User: The target is an ABC transporter substrate-binding protein from Bacillota.

Target sequence: MLFFAHSLNAEKKGVDLVNSMITKIDEIKEIGKSIDNKKTVYFELAESPTLYSFGTGVFLNEMIEIIGAENVLAEHDMWISISEENVIASDPDVIITNVDYIEAPVEEIKSRSGWENMKAVKNNDVYYVDNYASSHSNHNIITGLEQMARAIYPDIY

Starting minibinder: LRAFLDGVMEALKNTPDLYDRADILEAALERVDEIEREQGGSSREFKMVRSIVEKMAYYLAVAIMLQ

Folding the sequences together gives this model.
């Protein structure tokens, strides 16, 4: 009996989590639809020289679009490695990193030679977002989505 | 960690809209294993690739849940 009760409770918590995620995602999506002057975003998954990111078909790209922003790499498909020249040429409004194995990932980005003239770096629009901690803490996707939304559009979300 | 990643791969194979992500995740896990064998579990390259793959799997698990 107790094993079944624990199992049923875990399933219910899982369903409640999904419903909570859908509700919050829908709220942010409705706000994002109303944004006319969309900011452009570069989301960094790994630092130079690897420079790993993504285009379409990745859930993080859907989160960028839901917020009402544009991924500078949207012409690409799935996870990709790119050149610094491509990032610089795209001149994003906002840079987001979730790199968590470097002590100061935001400062590392801002200190890169040749990056200083991008809008995001000049305007200090470089943010760390903890969508998932390596410790597998109880951070949920909703907290990460909200962090991204507030970083990109601090006056709207 | 490895049990979670194996579970995500199996779930991807059973999720029509995300089926093709299973091969990508599998290749990424093989790369993590290679780097661990070559450089050990303390190397910066190992930590980088593991971090990417763990986050990849996490967001794929979320996408599966939202189907």
């Amino acid at each position: 009996m107790l094993f079944f009760a624990h199992s049923l409770n875990a399933e219910k918590k899982g369903v409640d989590l999904v419903n909570s995620m859908i509700t919050k995602i829908d709220e942010i999506k409705e706000i994002g639809k109303s944004i006319d002057n969309k900011k452009t975003v570069y989301f960094e998954l790994a630092e130079s020289p690897t420079l790993y990111s993504f285009g379409t078909g990745v859930f993080l790209n859907e989160m960028i679009e839901i917020i009402g922003a544009e991924n500078v790499l949207a012409e690409h498909d799935m996870w990709i490695s790119i050149s610094e020249e491509n990032v610089i040429a795209s001149d994003p409004d906002v840079i987001i990193t979730n790199v968590d194995y470097i002590e100061a990932p935001v400062e590392e980005i801002k200190s890169r030679s040749g990056w200083e003239n991008m809008k995001a770096v000049k305007n200090n629009d470089v943010y760390y977002v903890d969508n998932y901690a390596s410790s597998h803490s109880n951070h949920n996707i909703i907290t990460g989505l909200e962090q991204m939304a507030r970083a990109i559009y601090p006056d709207i979300y | 960690l490895r049990a979670f990643l194996d579970g995500v791969m199996e779930a991807l194979k059973n999720t029509p809209d995300l089926y093709d992500r299973a091969d990508i995740l599998e290749a990424a896990l093989e790369r993590v294993d290679e780097i661990e064998r070559e450089q050990g579990g303390s190397s910066r390259e190992f930590k980088m690739v593991r971090s990417i793959v763990e986050k990849m799997a996490y967001y794929l698990a979320v996408a599966i849940m939202l189907q």

Every structure and binding effect here is a computed prediction, not a measurement.

The first step is R21K+M48L. Binder R21 hydrogen-bonds to the backbone of target G57 and touches M78 and W79, while binder M48 rests on target A46, T50 and Y101. What happens?

Advisor: Predicted binding is weaker, and no reliable pose emerges. Both swaps are conservative, so the starting interface may be fragile.

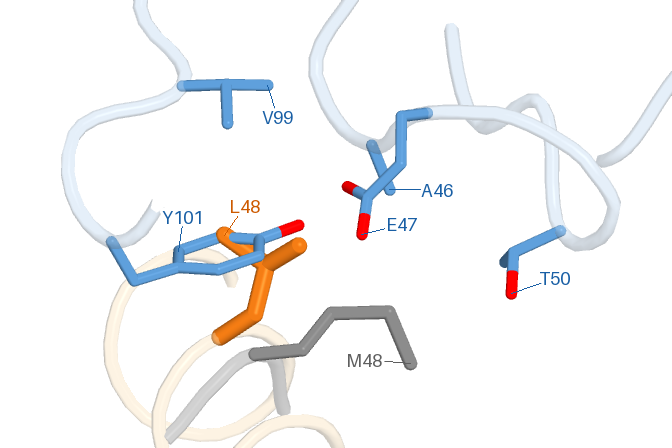
M48L overlaid on the earlier pose near target A46, T50 and Y101, with the old side chain gray, the new one orange and target residues blue. Throughout, dashed lines are the polar contacts of just the one model drawn; the text follows the consensus of the predictions, so the two can differ.

User: What about M48E+K55M? Binder K55 forms a salt bridge with target D100, hydrogen-bonds to N98's backbone and touches Y132.

Advisor: The pair is predicted to impair binding, leaving the pose uncertain. Methionine cannot make lysine's polar bonds, and glutamate may be repelled by target E47; either could matter.

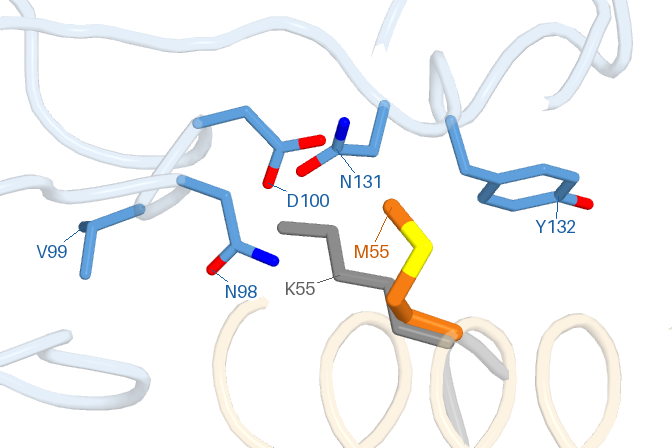
K55M overlaid on the earlier pose near target N98, D100 and Y132.

User: And M48W+K55E, replacing those same contacts?

Advisor: The modelled interaction gets weaker, again without a dependable pose. Tryptophan's bulk or a negative charge near target D100 could be responsible.

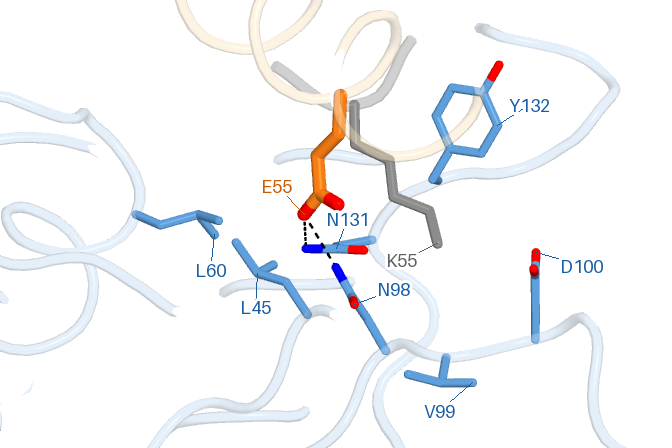
K55E with target N98, D100 and Y132.

User: What does K55N do alone, giving up the bridge to target D100?

Advisor: Predicted binding is much stronger, and this becomes the parent sequence. N55 only grazes target residues including L45, N98 and A133, but the binder shifts. Its L5 and M9 reach target Y52, and M9 also meets W79, which binder R21 and I24 leave. A shorter, neutral side chain probably permits a better fit.

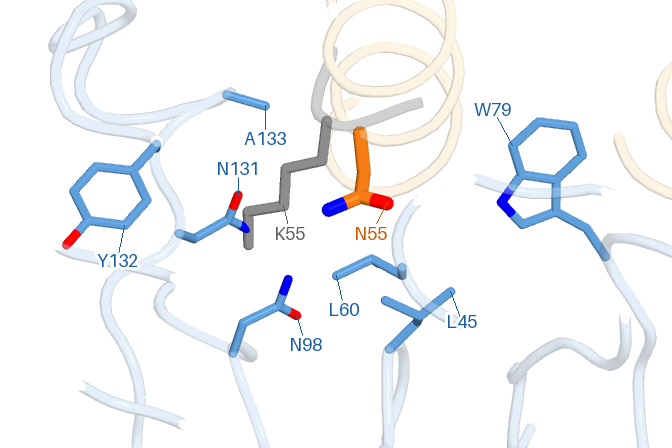
K55N with target L45, N98 and A133.

User: Next is P16D+M48R+E54R. Binder P16 has no stable contact, M48 lies against target A46, T50, Y52 and Y101, and binder E54 brushes target A133 and S134.

Advisor: Together they are predicted to be harmful. R48 forms a salt bridge with target E47 and R54 meets target Y132, but binder Y58 loses target F4 and A133. D16 makes no lasting contact, though removing proline might loosen the binder's loop.

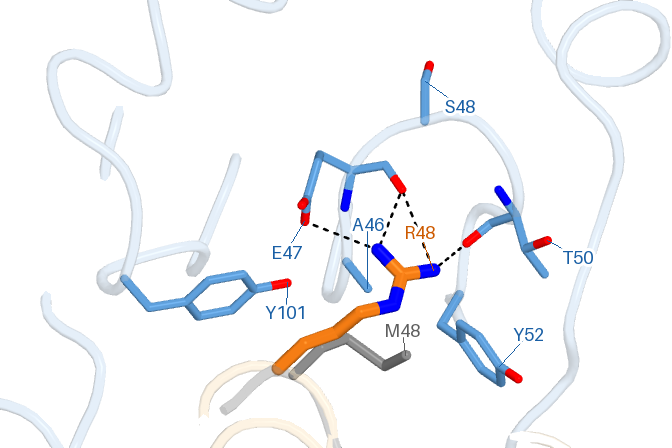
M48R with target A46, E47, T50 and Y101.

User: How about A27D+M48R? Binder A27 has no regular target partner, and M48 sits as before.

Advisor: Predicted binding is weaker. R48 hydrogen-bonds to target T50's backbone, but the pose moves, and binder L5 and M9 lose their aromatic partners. D27 stays off the target and may unsettle its own helix.

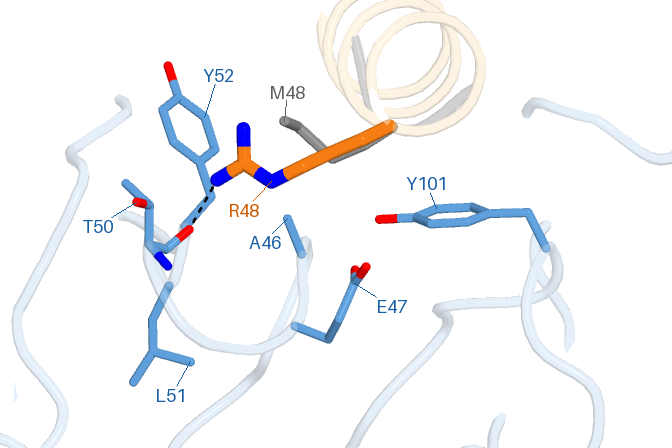
M48R with target A46, T50 and Y101.

User: And R2Q+M48R+A63E? Besides M48's contacts, binder R2 hydrogen-bonds to target Y52 and S81, and binder A63 touches target F59.

Advisor: The modelled interaction gets stronger, so all three enter the parent sequence. R48 bonds to target T50's backbone, and binder N55 gains target L45, A133 and a hydrogen bond to N98. Q2 has no steady partner, and E63 sits near the like-charged target E62. R48 also appeared in weaker variants, so no single swap earns the credit.

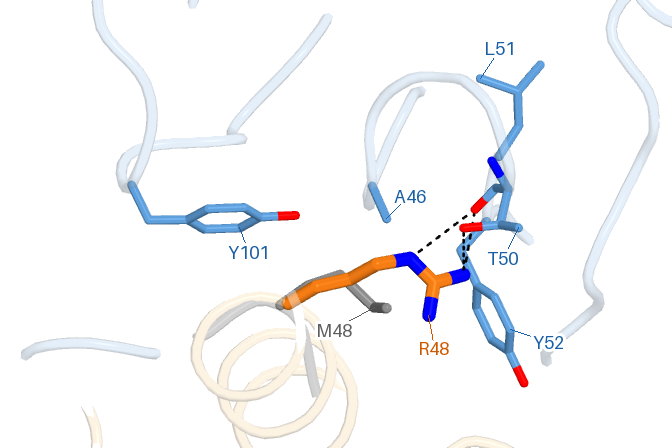
M48R with target A46, T50, Y52 and Y101.

User: What follows from R21F+A61I? Binder R21 now rests on target M78, and binder A61 skims target N138.

Advisor: Predicted binding is far weaker. F21 still touches target M78, I61 has no consistent contact, and binder Y59 loses target M63. These small changes hardly explain such a drop.

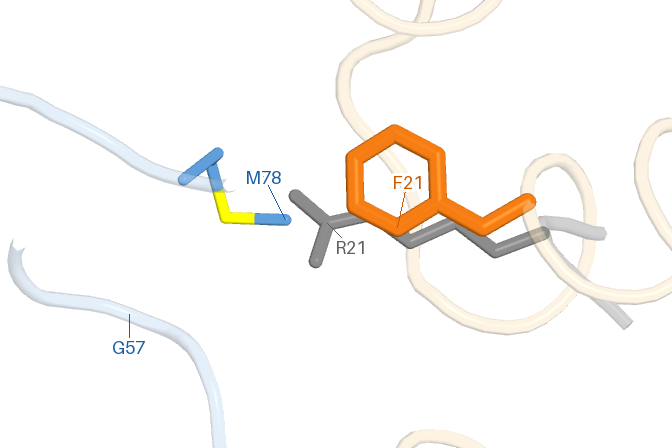
R21F with target G57 and M78.

User: Consider R48A+V62I. Binder R48 contacts target A46, T50 and Y101, while binder V62 nestles against target F59, N138 and I141.

Advisor: The pair is predicted to be harmless, with no gain, so the parent sequence stays. A48 touches target S48 and Y101; I62 keeps target F59 and I141 and adds M21. Arginine's backbone bond seems dispensable, unless the larger isoleucine compensates.

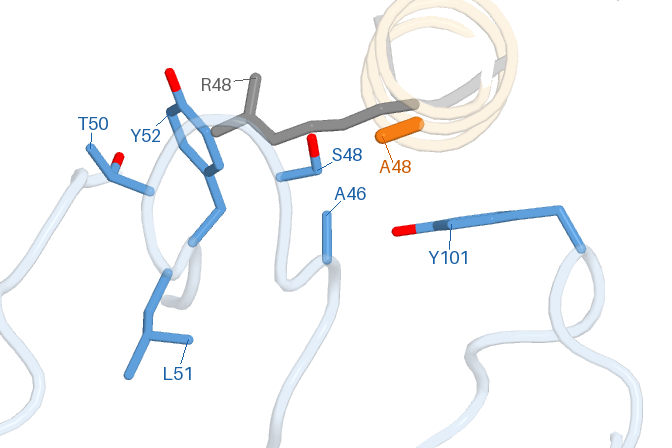
R48A with target A46, S48, T50 and Y101.

User: What about M9I? Binder M9 now only grazes target Y52, W79 and I80.

Advisor: Predicted binding is essentially unchanged, and the swap is not kept. I9 sits more firmly on target Y52 and W79, but either hydrophobic side chain appears adequate.

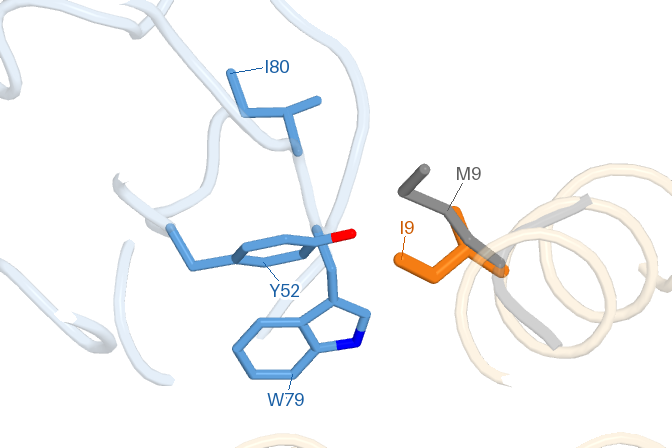
M9I with target Y52, W79 and I80.

User: Then R44E+E54A+M56R? Binder R44 bridges to target E47 and touches Y101 and I102. Binder E54 brushes target A133, S134 and H136, and binder M56 leans on target W79.

Advisor: This is predicted to impair binding severely, and no trustworthy pose remains. E44 may repel target E47, and R56 puts charge into a hydrophobic contact, though neither is tested alone.

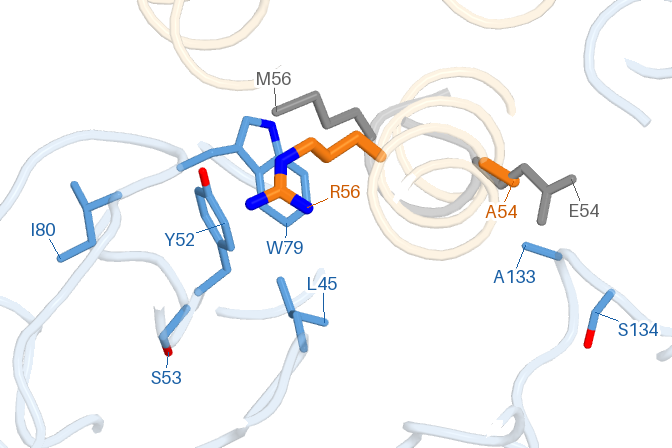
M56R and E54A with target W79, A133 and S134.

User: How does R48A+S51F+Y58W fare? Binder R48 and S51 both touch target Y101, and binder Y58 lies against target Y132, A133, N138 and I141.

Advisor: The modelled interaction gets weaker. A48 keeps target Y101, and F51 spreads over target N98 through Y101. W58 touches target Y132 and S135 but misses I141, while binder Y59 loses target F59 and M63. The larger rings may displace the helix.

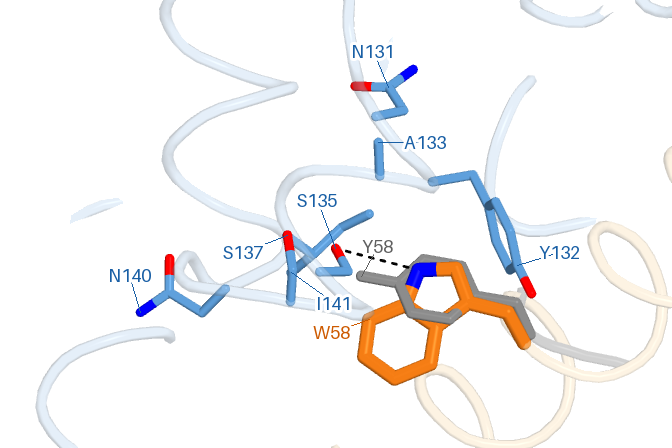
Y58W with target Y132, S135 and I141.

User: And V62A alone, trimming the binder side chain that meets target F59, N138 and I141?

Advisor: Predicted binding is much weaker. A62 still reaches target F59 and I141 but loses N138, and contacts rearrange elsewhere. Alanine probably underfills this hydrophobic site, where valine and isoleucine both fit.

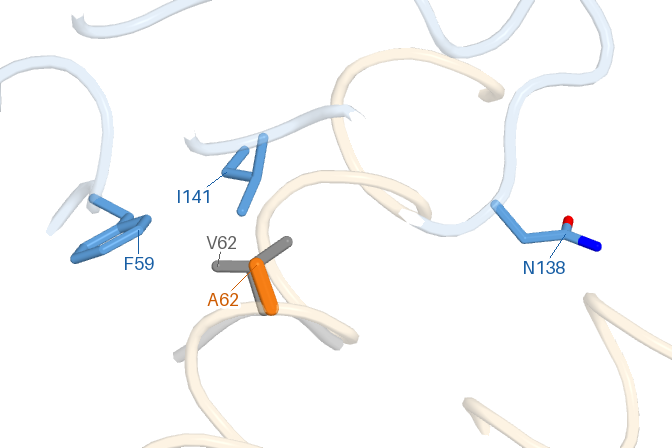
V62A with target F59, N138 and I141.

User: What about E63R? Binder E63 sits close to the negative target E62.

Advisor: Predicted binding stays about level, so E63 remains. R63 removes the like-charge pairing and hydrogen-bonds to target G57's backbone. Charge here seems to matter little, perhaps because water screens it.

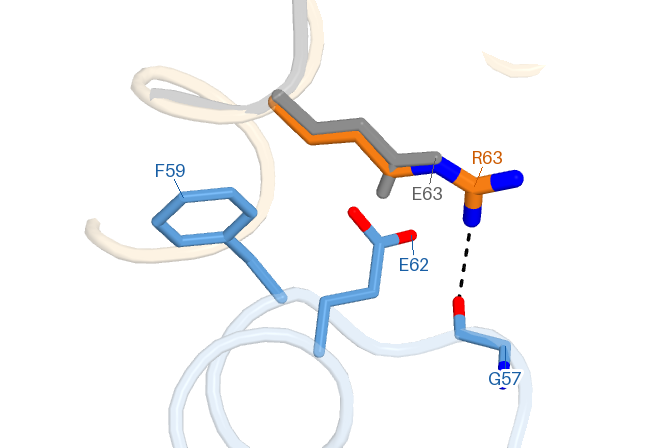
E63R with target G57, F59 and E62.

User: Next comes Y58T+Y59H. Binder Y58 covers the target's Y132 and I141 patch, and binder Y59 touches target F59, L60, M63, W79 and I141.

Advisor: These are predicted to be harmless, though no better, and are not kept. T58 holds target Y132 and A133. H59 retains target F59, L60 and W79 and hydrogen-bonds to Y132, which may offset the smaller contact surface.

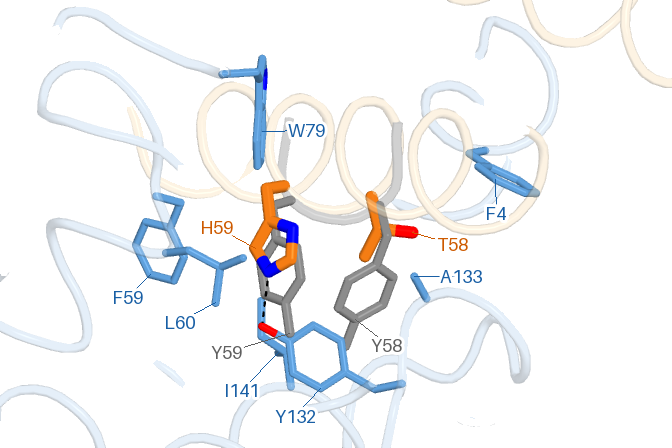
Y59H and Y58T with target F59, L60, W79 and Y132.

User: And R21V+L66Y? Binder R21 touches target M78, and binder L66 sits among target M21, I25 and F59.

Advisor: The modelled interaction gets far weaker. V21 loses its contact, Y66 keeps only target F59, and binder V62 loses target I141. Tyrosine may be too large and polar here, although every variant replacing binder R21 has also fared worse.

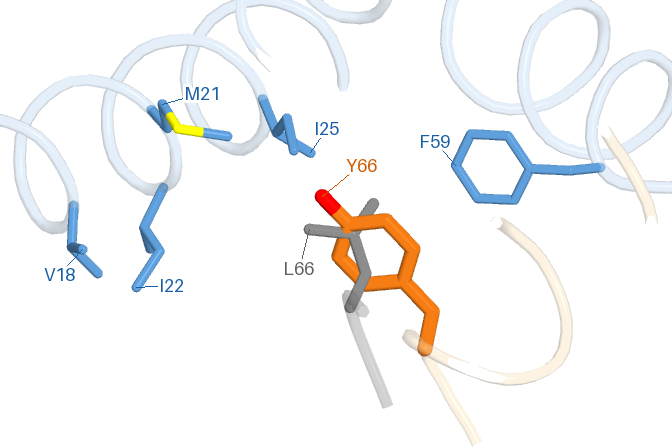
L66Y with target M21, I25 and F59.

User: What does L5A+E54R do? Binder L5 rests on target Y52, and binder E54 only skims target A133, S134 and H136.

Advisor: It is predicted to improve binding, and both swaps join the parent sequence. A5 has no steady contact, but binder D6 now hydrogen-bonds to target Y52, binder K13 reaches target M78, and R54 lies on target A133. Alanine may let the first helix settle differently, though the swaps' effects cannot be separated.

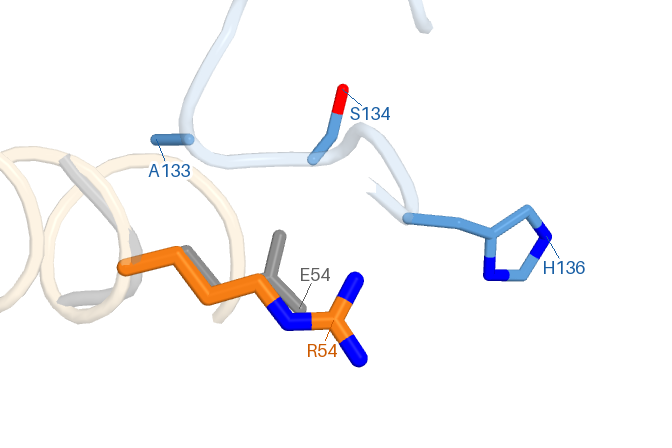
E54R with target A133, S134 and H136.

User: How about A57L+Y58M+V62I? Binder A57 has no stable contact, Y58 touches target Y132, A133 and I141, and binder V62 meets target F59 and I141.

Advisor: Predicted binding is far weaker. M58 touches target N131, Y132 and I141, I62 adds target M21, and L57 stays off the target. The contacts offer little explanation. I62 was tolerated earlier, which casts some suspicion on the other swaps or the combination.

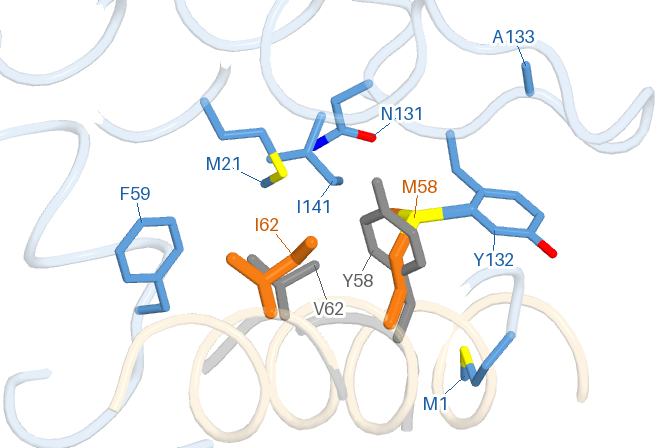
Y58M and V62I with target M21, F59, Y132 and I141.

User: Which design comes out best?

Advisor: The one carrying R2Q+L5A+M48R+E54R+K55N+A63E. Its predicted binding is far stronger than the starting design's, with a confidently modelled interface.

Final sequence: LQAFADGVMEALKNTPDLYDRADILEAALERVDEIEREQGGSSREFKRVRSIVRNMAYYLAVEIMLQ

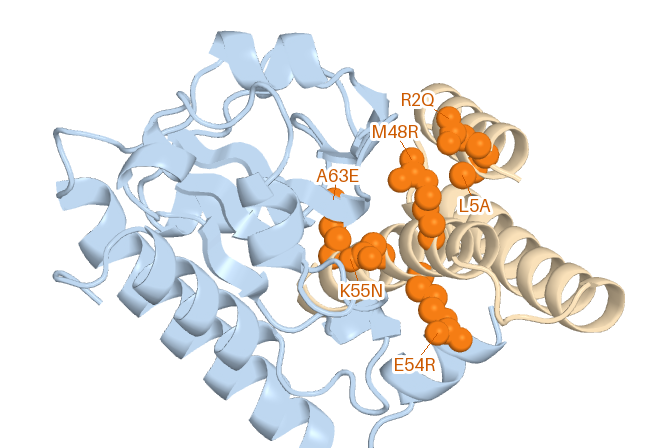
The final complex, with the target pale blue, the binder pale orange and side chains differing from the start as orange spheres.

User: What does this target want from a binder?

Advisor: The predictions favor a third helix that lays hydrophobic side chains along the target: binder M56 on target W79, Y59 on target F59, L60 and W79, V62 on target F59 and I141, and M65 and L66 by target M21. Position 62 appears to need valine's bulk or slightly more, while 58 and 59 tolerate threonine and histidine together.

At binder 55, short, neutral asparagine is favored over lysine, the clearest single gain. Binder R48 and R54 accompany gains near target T50 and A133, but their benefit depends on context. The first helix adds a hydrophobic residue at 9 against target Y52 and W79, and binder 63 accepts either charge.

The predictions argue against alanine at binder 62. Less certainly, since these swaps came in groups, they disfavor replacing binder R21, an acid at 44, charge at 56, and larger rings at 51, 58 or 66.